Reading a nanobody interface on a sulfur carrier protein, one design at a time

The starting design was a nanobody of 118 residues, set against the molybdopterin synthase sulfur carrier subunit from a member of the Bacteroidota. That target is a small protein that carries sulfur for building the molybdenum cofactor. Residues were numbered sequentially along each chain.

Target sequence: MQIKLKYFGEIAELIGSTEEVIKVDEGYYSNHLCNLLEKKHRGINSINYRIAINQAISNDTVVLNEADEVAFLPSFAGG
Starting nanobody sequence: EVQLQESGGGLVQAGGSLRLSCAASGSTFSIFYAGWYRQAPGKQREVVAVISSGGSTEYVDSVKGRFTISRDNAKNTVYLQMNSLKPEDTAVYYCNVIFAKPPLSSEWGKGTLVTVSS

Predicted complex (target, then binder):
């Protein structure tokens, strides 16, 4: 299935792109997606971020669906 | 075309205060997510404060308790109240606004210089 990734703030600057489309297996979880991208884009794991799936900020690991939009938003852990 | 206009920067003595404003024009969409960023000379642009559509706020530790991010949804404007300013806060400050439109996209402001003298 295809997932549309959107990168914002310093995440976009680090990656050098504002968006990306990736193919993943059906039943892929949002935390697996984050791990995949941290391996693909060196340095992103040093940036605190949150994700929003289809414009809803996600606080928990969820199953991704075909054509989901996952936005990577700069954030701060432990506030 | 959406445009962001930052204002409120300037020269201030250590311990002073400034209020930055970032006004969005040309957009019919509300703010989904916004942040203030800063770039000191020779450094990468770093996030300072963020505010979500639900109103929750987060700050980098170095400004926590001193800076407050807020927004006025009726004016599509984001603010950064900066108190107890220190020389290490000297930087060009940028706003980044993500509008609630499909697909999500963001705009950067032009930057406003804040200089804190000792």
């Amino acid at each position: 299935m295809q997932i549309k990734l959107k990168y914002f703030g310093e995440i976009a600057e680090l990656i050098g792109s504002t968006e990306e489309v990736i193919k993943v297996d059906e039943g892929y979880y949002s935390n697996h997606l984050c791990n995949l991208l941290e391996k693909k884009h060196r340095g992103i794991n040093s940036i605190n971020y949150r994700i929003a799936i289809n414009q809803a900020i996600s606080n928990d690991t969820v199953v991704l669906n075909e054509a989901d939009e996952v936005a990577f938003l700069p954030s701060f852990a432990g506030g | 075309e959406v445009q962001l206009q930052e204002s409120g920067g300037g020269l201030v003595q250590a311990g002073g205060s400034l209020r930055l404003s970032c006004a969005a024009s040309g957009s019919t969409f509300s703010i989904f997510y916004a942040g203030w960023y800063r770039q000191a000379p020779g450094k990468q642009r770093e996030v300072v404060a963020v505010i979500s559509s639900g109103g929750s706020t987060e700050y980098v530790d170095s400004v926590k308790g001193r800076f407050t991010i807020s927004r006025d949804n009726a004016k599509n404007t984001v603010y950064l109240q900066m108190n107890s300013l220190k020389p290490e806060d000297t930087a060009v400050y940028y706003c980044n606004v993500i509008f609630a439109k499909p697909p999500l996209s963001s705009e950067w402001g032009k930057g406003t210089l804040v200089t804190v003298s000792s």

The nanobody sat on the target with all three binding loops and part of its framework. In the first loop, Phe32 rested on the target's Ala52 and Gln55, while Tyr33 covered Ile57 and Leu73 and its side chain hydrogen-bonded to the backbone of Pro74. In the second, Glu58 formed a salt bridge with the target's Arg50 and hydrogen bonds at Ser75 and Phe76. In the third, Ile98, Leu104 and Ser106 lay against Phe8, and the backbone of Leu104 bonded to Lys6 and Glu69. From the framework, Arg45 paired with Glu13, Val47 met Glu10, Pro74 and Phe76, and Tyr37 and Trp108 touched Gly9.

Every structure and every binding change described here came from a computer model judging predicted interfaces, not from an experiment. Each design altered the parent sequence, meaning the best design up to that point.

1. This design carried four replacements: Phe32 to Leu, Tyr59 to Ile, Pro102 to Leu and Ser106 to Pro. Benchmarked against the parent sequence, the variant was predicted to rank far lower for binding, so the parent stayed. Phe32 had covered the target's Ala52 and Gln55, and Ser106 had touched Phe8; Tyr59 and Pro102 had made only slight contact. The model found no trustworthy placement for the variant. Losing the aromatic ring at 32 may have contributed, but four changes came together.

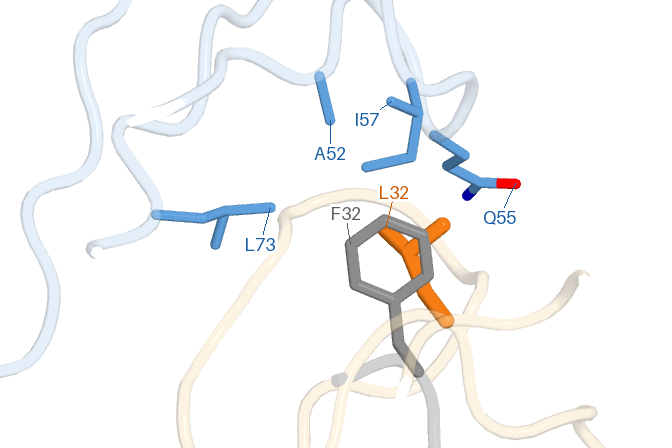
Close-up of Phe32 to Leu, with the old side chain in gray, the new one in orange and the target's Ala52, Gln55, Ile57 and Leu73 in blue. Here and below, any dashes link polar atoms that lie close in one sampled model; the discussion ignores those that don't recur across predictions.

2. Here the replacements were Phe32 to Leu and Leu104 to His. The binder bearing them was predicted to engage the target far less tightly than the parent sequence did, and it was set aside. Leu104 had rested on the target's Phe8 and Gln55, with its backbone bonded to Lys6 and Glu69. Again no reliable placement emerged. Polar histidine probably suited greasy Phe8 less well than leucine, though the change at 32 could also have done the damage.

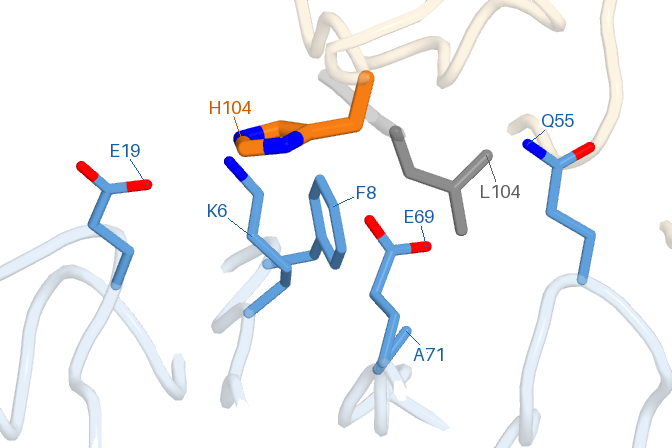
Close-up of Leu104 to His, the variant laid onto the earlier design's pose, with the target's Lys6, Phe8, Glu19, Gln55, Glu69 and Ala71.

3. This design combined Ser52 to Asp, Tyr59 to Val, Ile98 to Val and Lys101 to Arg. In comparison to the parent sequence, it showed a predicted gain in affinity for the target, and all four replacements were carried forward. Asp52 formed a salt bridge with the target's Arg50, while Glu58 gave up its own. Val98 still lay on Phe8, and the backbone of Arg101 still bonded to Gln55. Tyr33 lost its contact with Ile57. The new pairing of opposite charges may have helped, but the four effects cannot be separated.

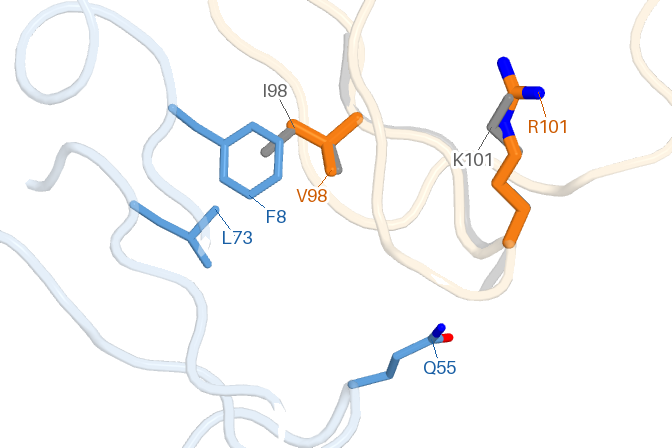
Close-up of Ile98 to Val and Lys101 to Arg, with the target's Phe8, Gln55 and Leu73.

4. Two replacements came next, Ala100 to Pro and Pro103 to Phe. Benchmarked against the parent sequence, the variant was predicted to rank higher for binding, and both were kept. Phe103 lay firmly against the target's Glu69, which Pro103 had only grazed. Pro100 touched Gln55 as lightly as alanine had, and the backbone of neighboring Pro102 gained a hydrogen bond to Gln55. The larger side chain at 103 plausibly contributed by covering more of the target.

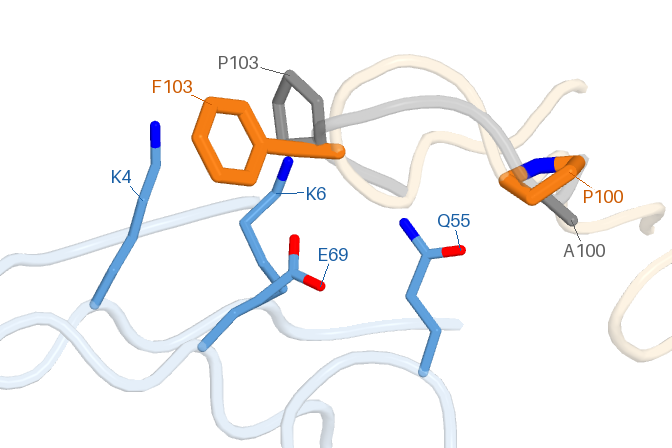
Close-up of Pro103 to Phe and Ala100 to Pro, with the target's Lys4, Lys6, Gln55 and Glu69.

5. The replacements here were Tyr33 to Arg, Glu58 to Phe, Pro100 to Trp and Leu104 to Lys. The binder bearing them was predicted to engage the target far less tightly than the parent sequence did, and none was kept. Tyr33 had covered Leu73 and bonded to the backbone of Pro74; Glu58 had bonded at Ser75, Phe76 and Gly79. The model could not place the variant with confidence. One likely problem was a charged lysine at 104, where leucine had met Phe8.

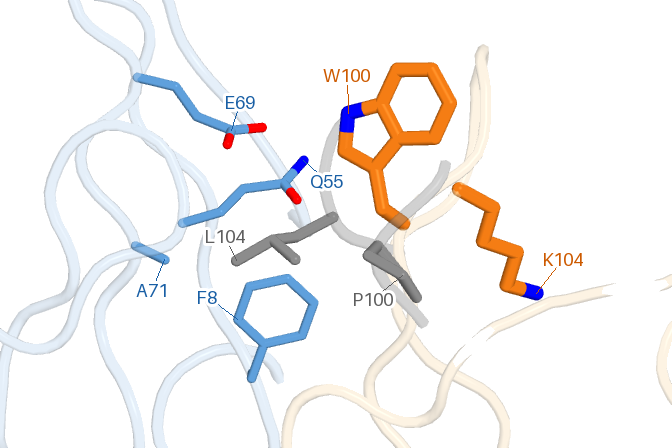
Close-up of Leu104 to Lys and Pro100 to Trp, the variant laid onto the earlier design's pose, with the target's Phe8, Gln55, Glu69 and Ala71.

6. This design carried Pro100 to Met and Leu104 to Met. In comparison to the parent sequence, it showed a large predicted loss of affinity for the target, so the parent stood. Both methionines touched more of the target: Met100 rested on Gln55, and Met104 reached Glu69 and Ala71. Yet the backbone bond from 104 to Glu69 disappeared, as did those from Val47 to Glu10 and Pro102 to Gln55, and Phe103 left Glu69. The flexibility of methionine may have unsettled the loop.

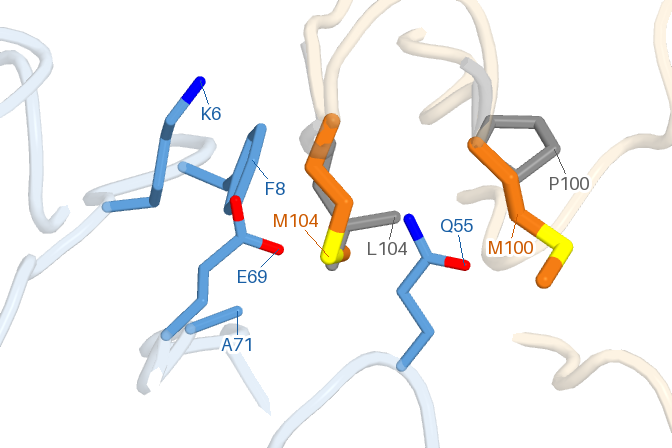
Close-up of Leu104 to Met and Pro100 to Met, with the target's Lys6, Phe8, Gln55, Glu69 and Ala71.

7. Four replacements were made: Val98 to Ile, Pro100 to Glu, Ser105 to Thr and Ser106 to Ala. Benchmarked against the parent sequence, the variant was predicted to rank far lower for binding, and all four were dropped. Ile98 and Ala106 still lay on the target's Phe8, and the backbone of Glu100 even bonded to Gln55. Phe103, however, lost its hold on Glu69. That loss alone hardly explains so large a drop.

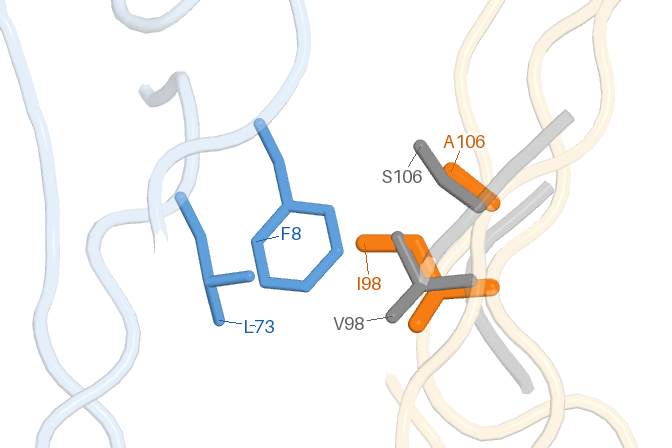
Close-up of Val98 to Ile and Ser106 to Ala, with the target's Phe8 and Leu73.

8. Here Glu58 became Thr and Pro102 became Ile. The binder bearing these replacements was predicted to engage the target more tightly than the parent sequence did, and both were carried forward. Thr58 kept its contact with the target's Phe76 but lost the hydrogen bonds glutamate had made at Ser75, Phe76 and Gly79. Ile102 kept its backbone bond to Gln55. The contacts do not explain the gain; perhaps a glutamate no longer paired with Arg50 had carried a cost.

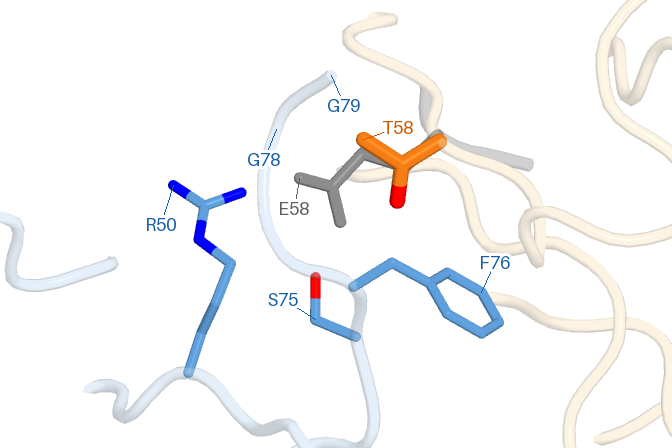
Close-up of Glu58 to Thr, with the target's Arg50, Ser75, Phe76, Gly78 and Gly79.

9. This design paired Tyr33 to Asn with Phe103 to Tyr. In comparison to the parent sequence, it showed a large predicted loss of affinity for the target, and neither replacement was kept. The whole binder settled differently. Asn33 bonded to the backbone of the target's Tyr7 and lay on Phe8, instead of covering Leu73 and bonding to Pro74. Tyr103 had no lasting contact, whereas Phe103 had rested on Lys4 and Glu69. Small, polar asparagine was probably a poor stand-in for tyrosine's broad ring.

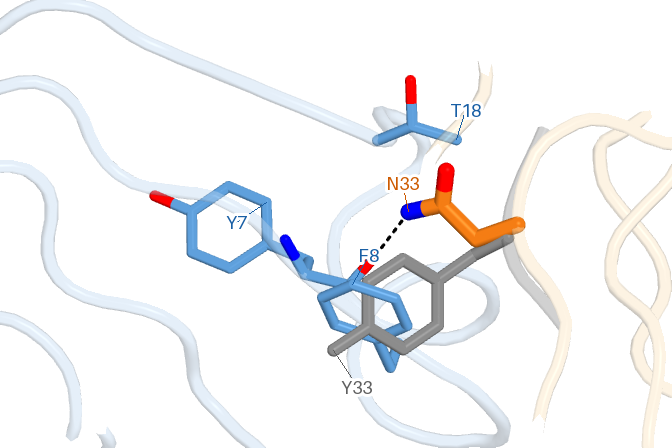
Close-up of Tyr33 to Asn, the old binder laid onto the new pose, with the target's Tyr7, Phe8 and Thr18.

10. The replacements were Pro100 to Val and Arg101 to Gly. Benchmarked against the parent sequence, the variant was predicted to rank lower for binding, and the parent was retained. Val100 touched the target's Gln55 as lightly as proline had, and the backbone of Gly101 gained a hydrogen bond to that same residue. The contacts therefore do not account for the drop. A looser loop, without proline and with glycine, is one possible reason.

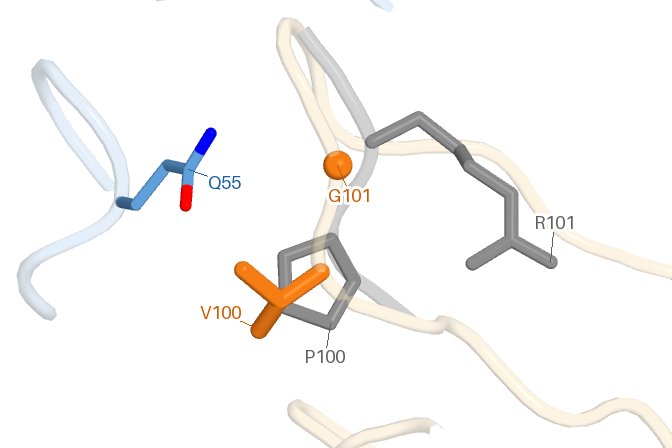
Close-up of Arg101 to Gly and Pro100 to Val, with the target's Gln55.

11. This design carried Phe32 to Ile and Pro100 to Gln. The binder bearing them was predicted to engage the target far less tightly than the parent sequence did, and it went no further. Phe32 had by now been covering Ala52, Gln55 and Ile57, while Pro100 only brushed Gln55. No dependable placement came out for the variant. Isoleucine is greasy but has no flat ring, which may matter here, although the change at 100 clouds the reading.

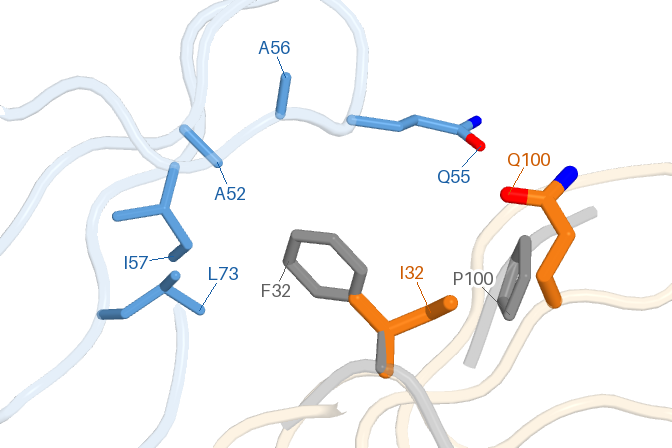
Close-up of Phe32 to Ile and Pro100 to Gln, the variant laid onto the earlier design's pose, with the target's Ala52, Gln55, Ala56, Ile57 and Leu73.

12. Here Phe32 became Val and Asp52 became Gln. In comparison to the parent sequence, the design showed a large predicted loss of affinity for the target, and both replacements were discarded. Phe32 had covered Ala52, Gln55 and Ile57, and Asp52 had held its salt bridge with the target's Arg50. The model offered no confident arrangement in their place. Neutral glutamine cannot form that salt bridge, a likely part of the loss alongside the smaller side chain at 32.

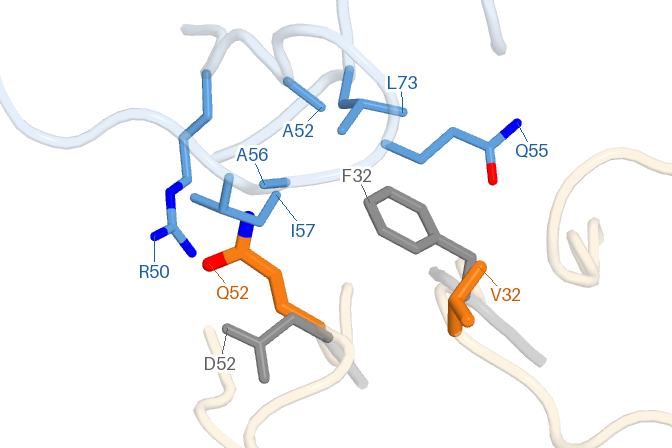
Close-up of Phe32 to Val and Asp52 to Gln, the variant laid onto the earlier design's pose, with the target's Arg50, Ala52, Gln55, Ala56, Ile57 and Leu73.

13. This design carried Thr58 to Gln and Ile102 to Arg. Benchmarked against the parent sequence, the variant was predicted to rank higher for binding, and both replacements joined the parent. Gln58 bonded to the target's Ser75 and to the backbone of Phe76, and rested on Phe76 and Gly79; threonine had only touched Phe76. Arg102 kept the backbone bond to Gln55, and Arg101 gained one. Glutamine's longer, polar but uncharged side chain probably suited this spot.

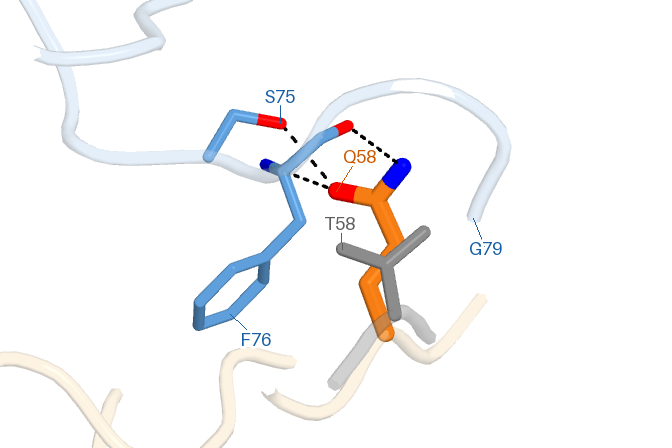
Close-up of Thr58 to Gln, with the target's Ser75, Phe76 and Gly79.

14. The replacements were Phe103 to Pro and Ser105 to Thr. The binder bearing them was predicted to engage the target less tightly than the parent sequence did, so neither was adopted. Pro103 rested on Lys6 rather than on Lys4 and Glu69, and Thr105 grazed Phe8 much as serine had. Phe32 lost Ile57, Gln58 lost Gly79, and the backbone bond from Arg102 to Gln55 vanished. Proline's smaller bulk at 103 is a plausible cause.

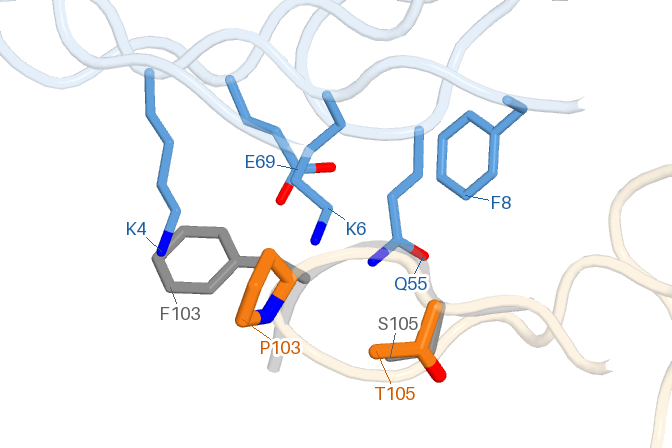
Close-up of Phe103 to Pro and Ser105 to Thr, with the target's Lys4, Lys6, Phe8, Gln55 and Glu69.

15. This design combined Pro100 to Asp with Ser106 to Ala. In comparison to the parent sequence, it showed a large predicted loss of affinity for the target, and the parent stayed. Ala106 still lay on Phe8, but Asp100 kept no lasting contact. Farther off, Phe32 lost Ile57, and Val47 lost both its backbone bond to and its contact with Glu10. Swapping rigid proline for a charged residue may have disturbed the loop, though the pair was not separated.

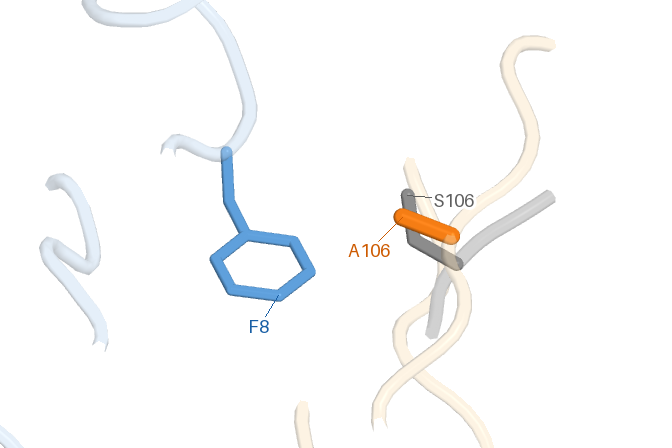
Close-up of Ser106 to Ala, with the target's Phe8.

16. Here Phe32 became Tyr and Gln58 became Leu. Benchmarked against the parent sequence, the variant was predicted to rank far lower for binding, and both replacements were dropped. The binder took up a different pose: Tyr32 lay on the target's Thr18, and Leu58 on Ala52 and Gln55. The hydrogen bonds Gln58 had made at Ser75 and Phe76 were gone, and leucine's side chain cannot form such bonds. Which change moved the binder remains unclear.

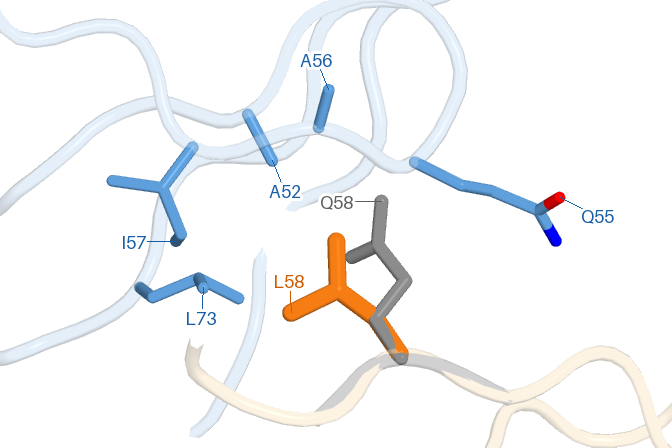
Close-up of Gln58 to Leu, the old binder laid onto the new pose, with the target's Ala52, Gln55, Ala56, Ile57 and Leu73.

17. Four replacements were combined: Asp52 to Arg, Gln58 to Tyr, Phe103 to Asp and Leu104 to Lys. The binder bearing them was predicted to engage the target far less tightly than the parent sequence did, and none survived. They replaced the salt bridge to Arg50, the hydrogen bonds at Ser75 and Phe76, and the contacts of 103 and 104 with Lys4, Glu69, Phe8 and Gln55. No credible placement resulted. Arginine at 52 would probably repel the target's Arg50, one likely fault among several.

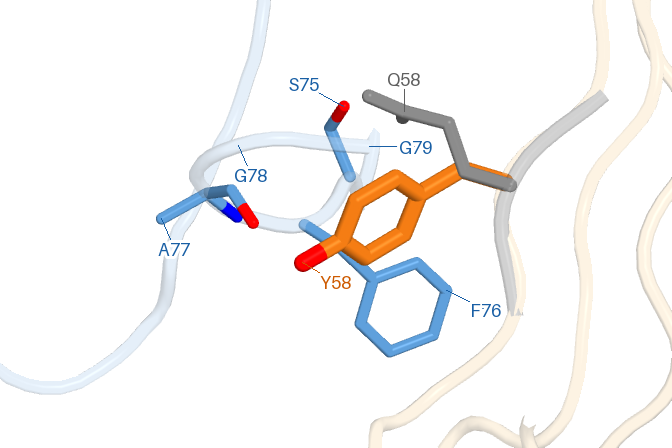
Close-up of Gln58 to Tyr, the variant laid onto the earlier design's pose, with the target's Ser75, Phe76, Ala77, Gly78 and Gly79.

18. This design carried Pro100 to Asn and Phe103 to Pro. In comparison to the parent sequence, it showed a large predicted loss of affinity for the target, and the parent was kept. Asn100 brushed Gln55 as proline had, but Pro103 only skimmed Lys4, Lys6 and Glu69, where phenylalanine had rested firmly on Lys4 and Glu69. The backbone bond from Arg102 to Gln55 was also lost. The smaller side chain at 103 again offers a partial explanation.

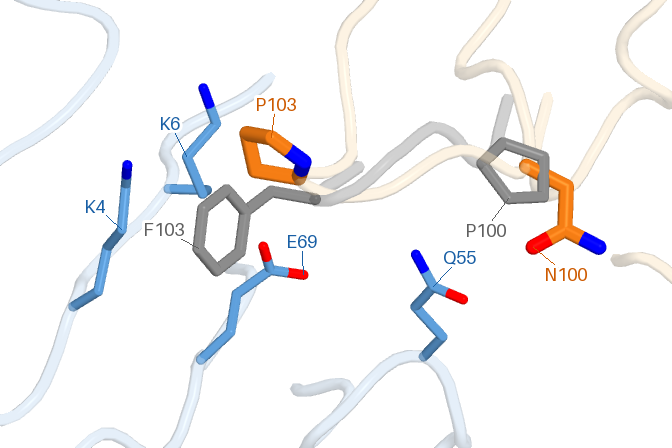
Close-up of Phe103 to Pro and Pro100 to Asn, with the target's Lys4, Lys6, Gln55 and Glu69.

19. The replacements were Leu104 to Met and Ser105 to Thr. Benchmarked against the parent sequence, the variant was predicted to rank lower for binding, and neither was adopted. Met104 kept both backbone bonds and its contacts with Phe8 and Gln55, and added Glu69. Phe32 gained Ala56 and Val98 gained Leu73, while Arg102 lost its backbone bond to Gln55. With more contacts gained than lost, the contacts do not explain the decline.

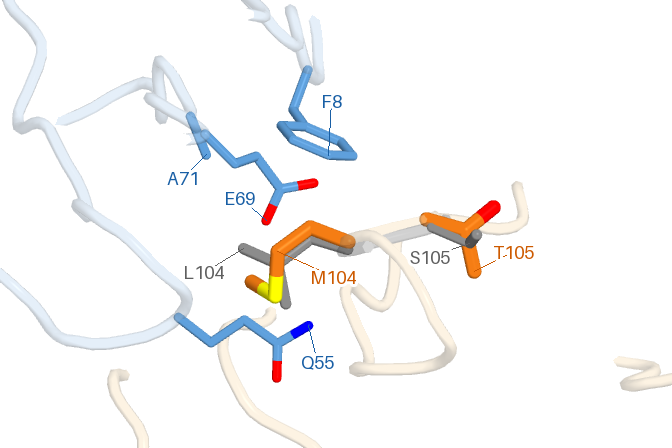
Close-up of Leu104 to Met and Ser105 to Thr, with the target's Phe8, Gln55, Glu69 and Ala71.

The best design overall was therefore the thirteenth, predicted to bind far better than the starting nanobody, with a confidently modelled interface. It differed from the start by Asp52, Gln58, Val59, Val98, Pro100, Arg101, Arg102 and Phe103.

Final sequence: EVQLQESGGGLVQAGGSLRLSCAASGSTFSIFYAGWYRQAPGKQREVVAVIDSGGSTQVVDSVKGRFTISRDNAKNTVYLQMNSLKPEDTAVYYCNVVFPRRFLSSEWGKGTLVTVSS

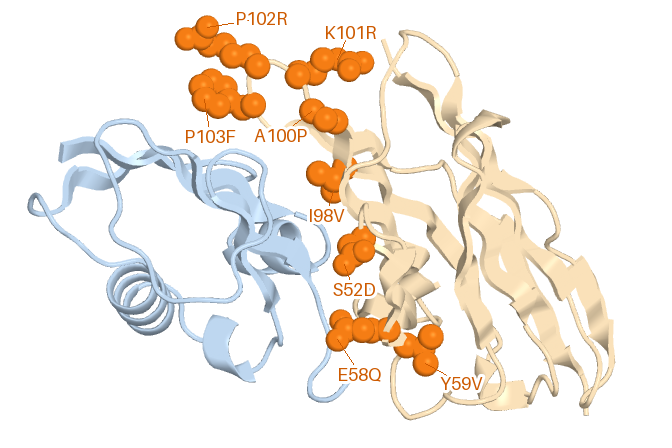
The whole final complex, with the target in pale blue, the binder in pale orange and the side chains that differ from the start as orange spheres.

What, then, did this target want from a binder? The predictions favored aromatic residues at two places in the first loop: Phe32 over Ala52, Gln55 and Ile57, and Tyr33 over Leu73 with its bond to Pro74. Every replacement tried at either position came with a large predicted loss, though always in company.

In the second loop, they favored an acidic residue at 52 to pair with Arg50; glutamine and arginine there both appeared in failures. At 58 they favored a polar, uncharged side chain, with glutamine following threonine in designs that improved. Phenylalanine, leucine and tyrosine at 58 all appeared in designs that fell far.

In the third loop, they favored Leu104 against Phe8, Phe103 against Lys4 and Glu69, and a small greasy residue at 98. Histidine, lysine and methionine at 104 all accompanied losses, as did proline, tyrosine and aspartate at 103. Pro100 touched little, yet every departure from it came with a decline, so it is best left alone. Arg101 and Arg102 met Gln55 through their backbones, so what their side chains added is uncertain.

The framework contacts, especially Arg45 with Glu13 and Val47 with Glu10, Pro74 and Phe76, were never altered directly, so keeping them is the cautious choice. Above all, the predictions advise against charge facing Phe8, like charge facing Arg50, and trusting a longer list of contacts by itself. Most replacements were tested in groups, so these are leanings, not proofs, and whether any of these designs truly binds remains unknown.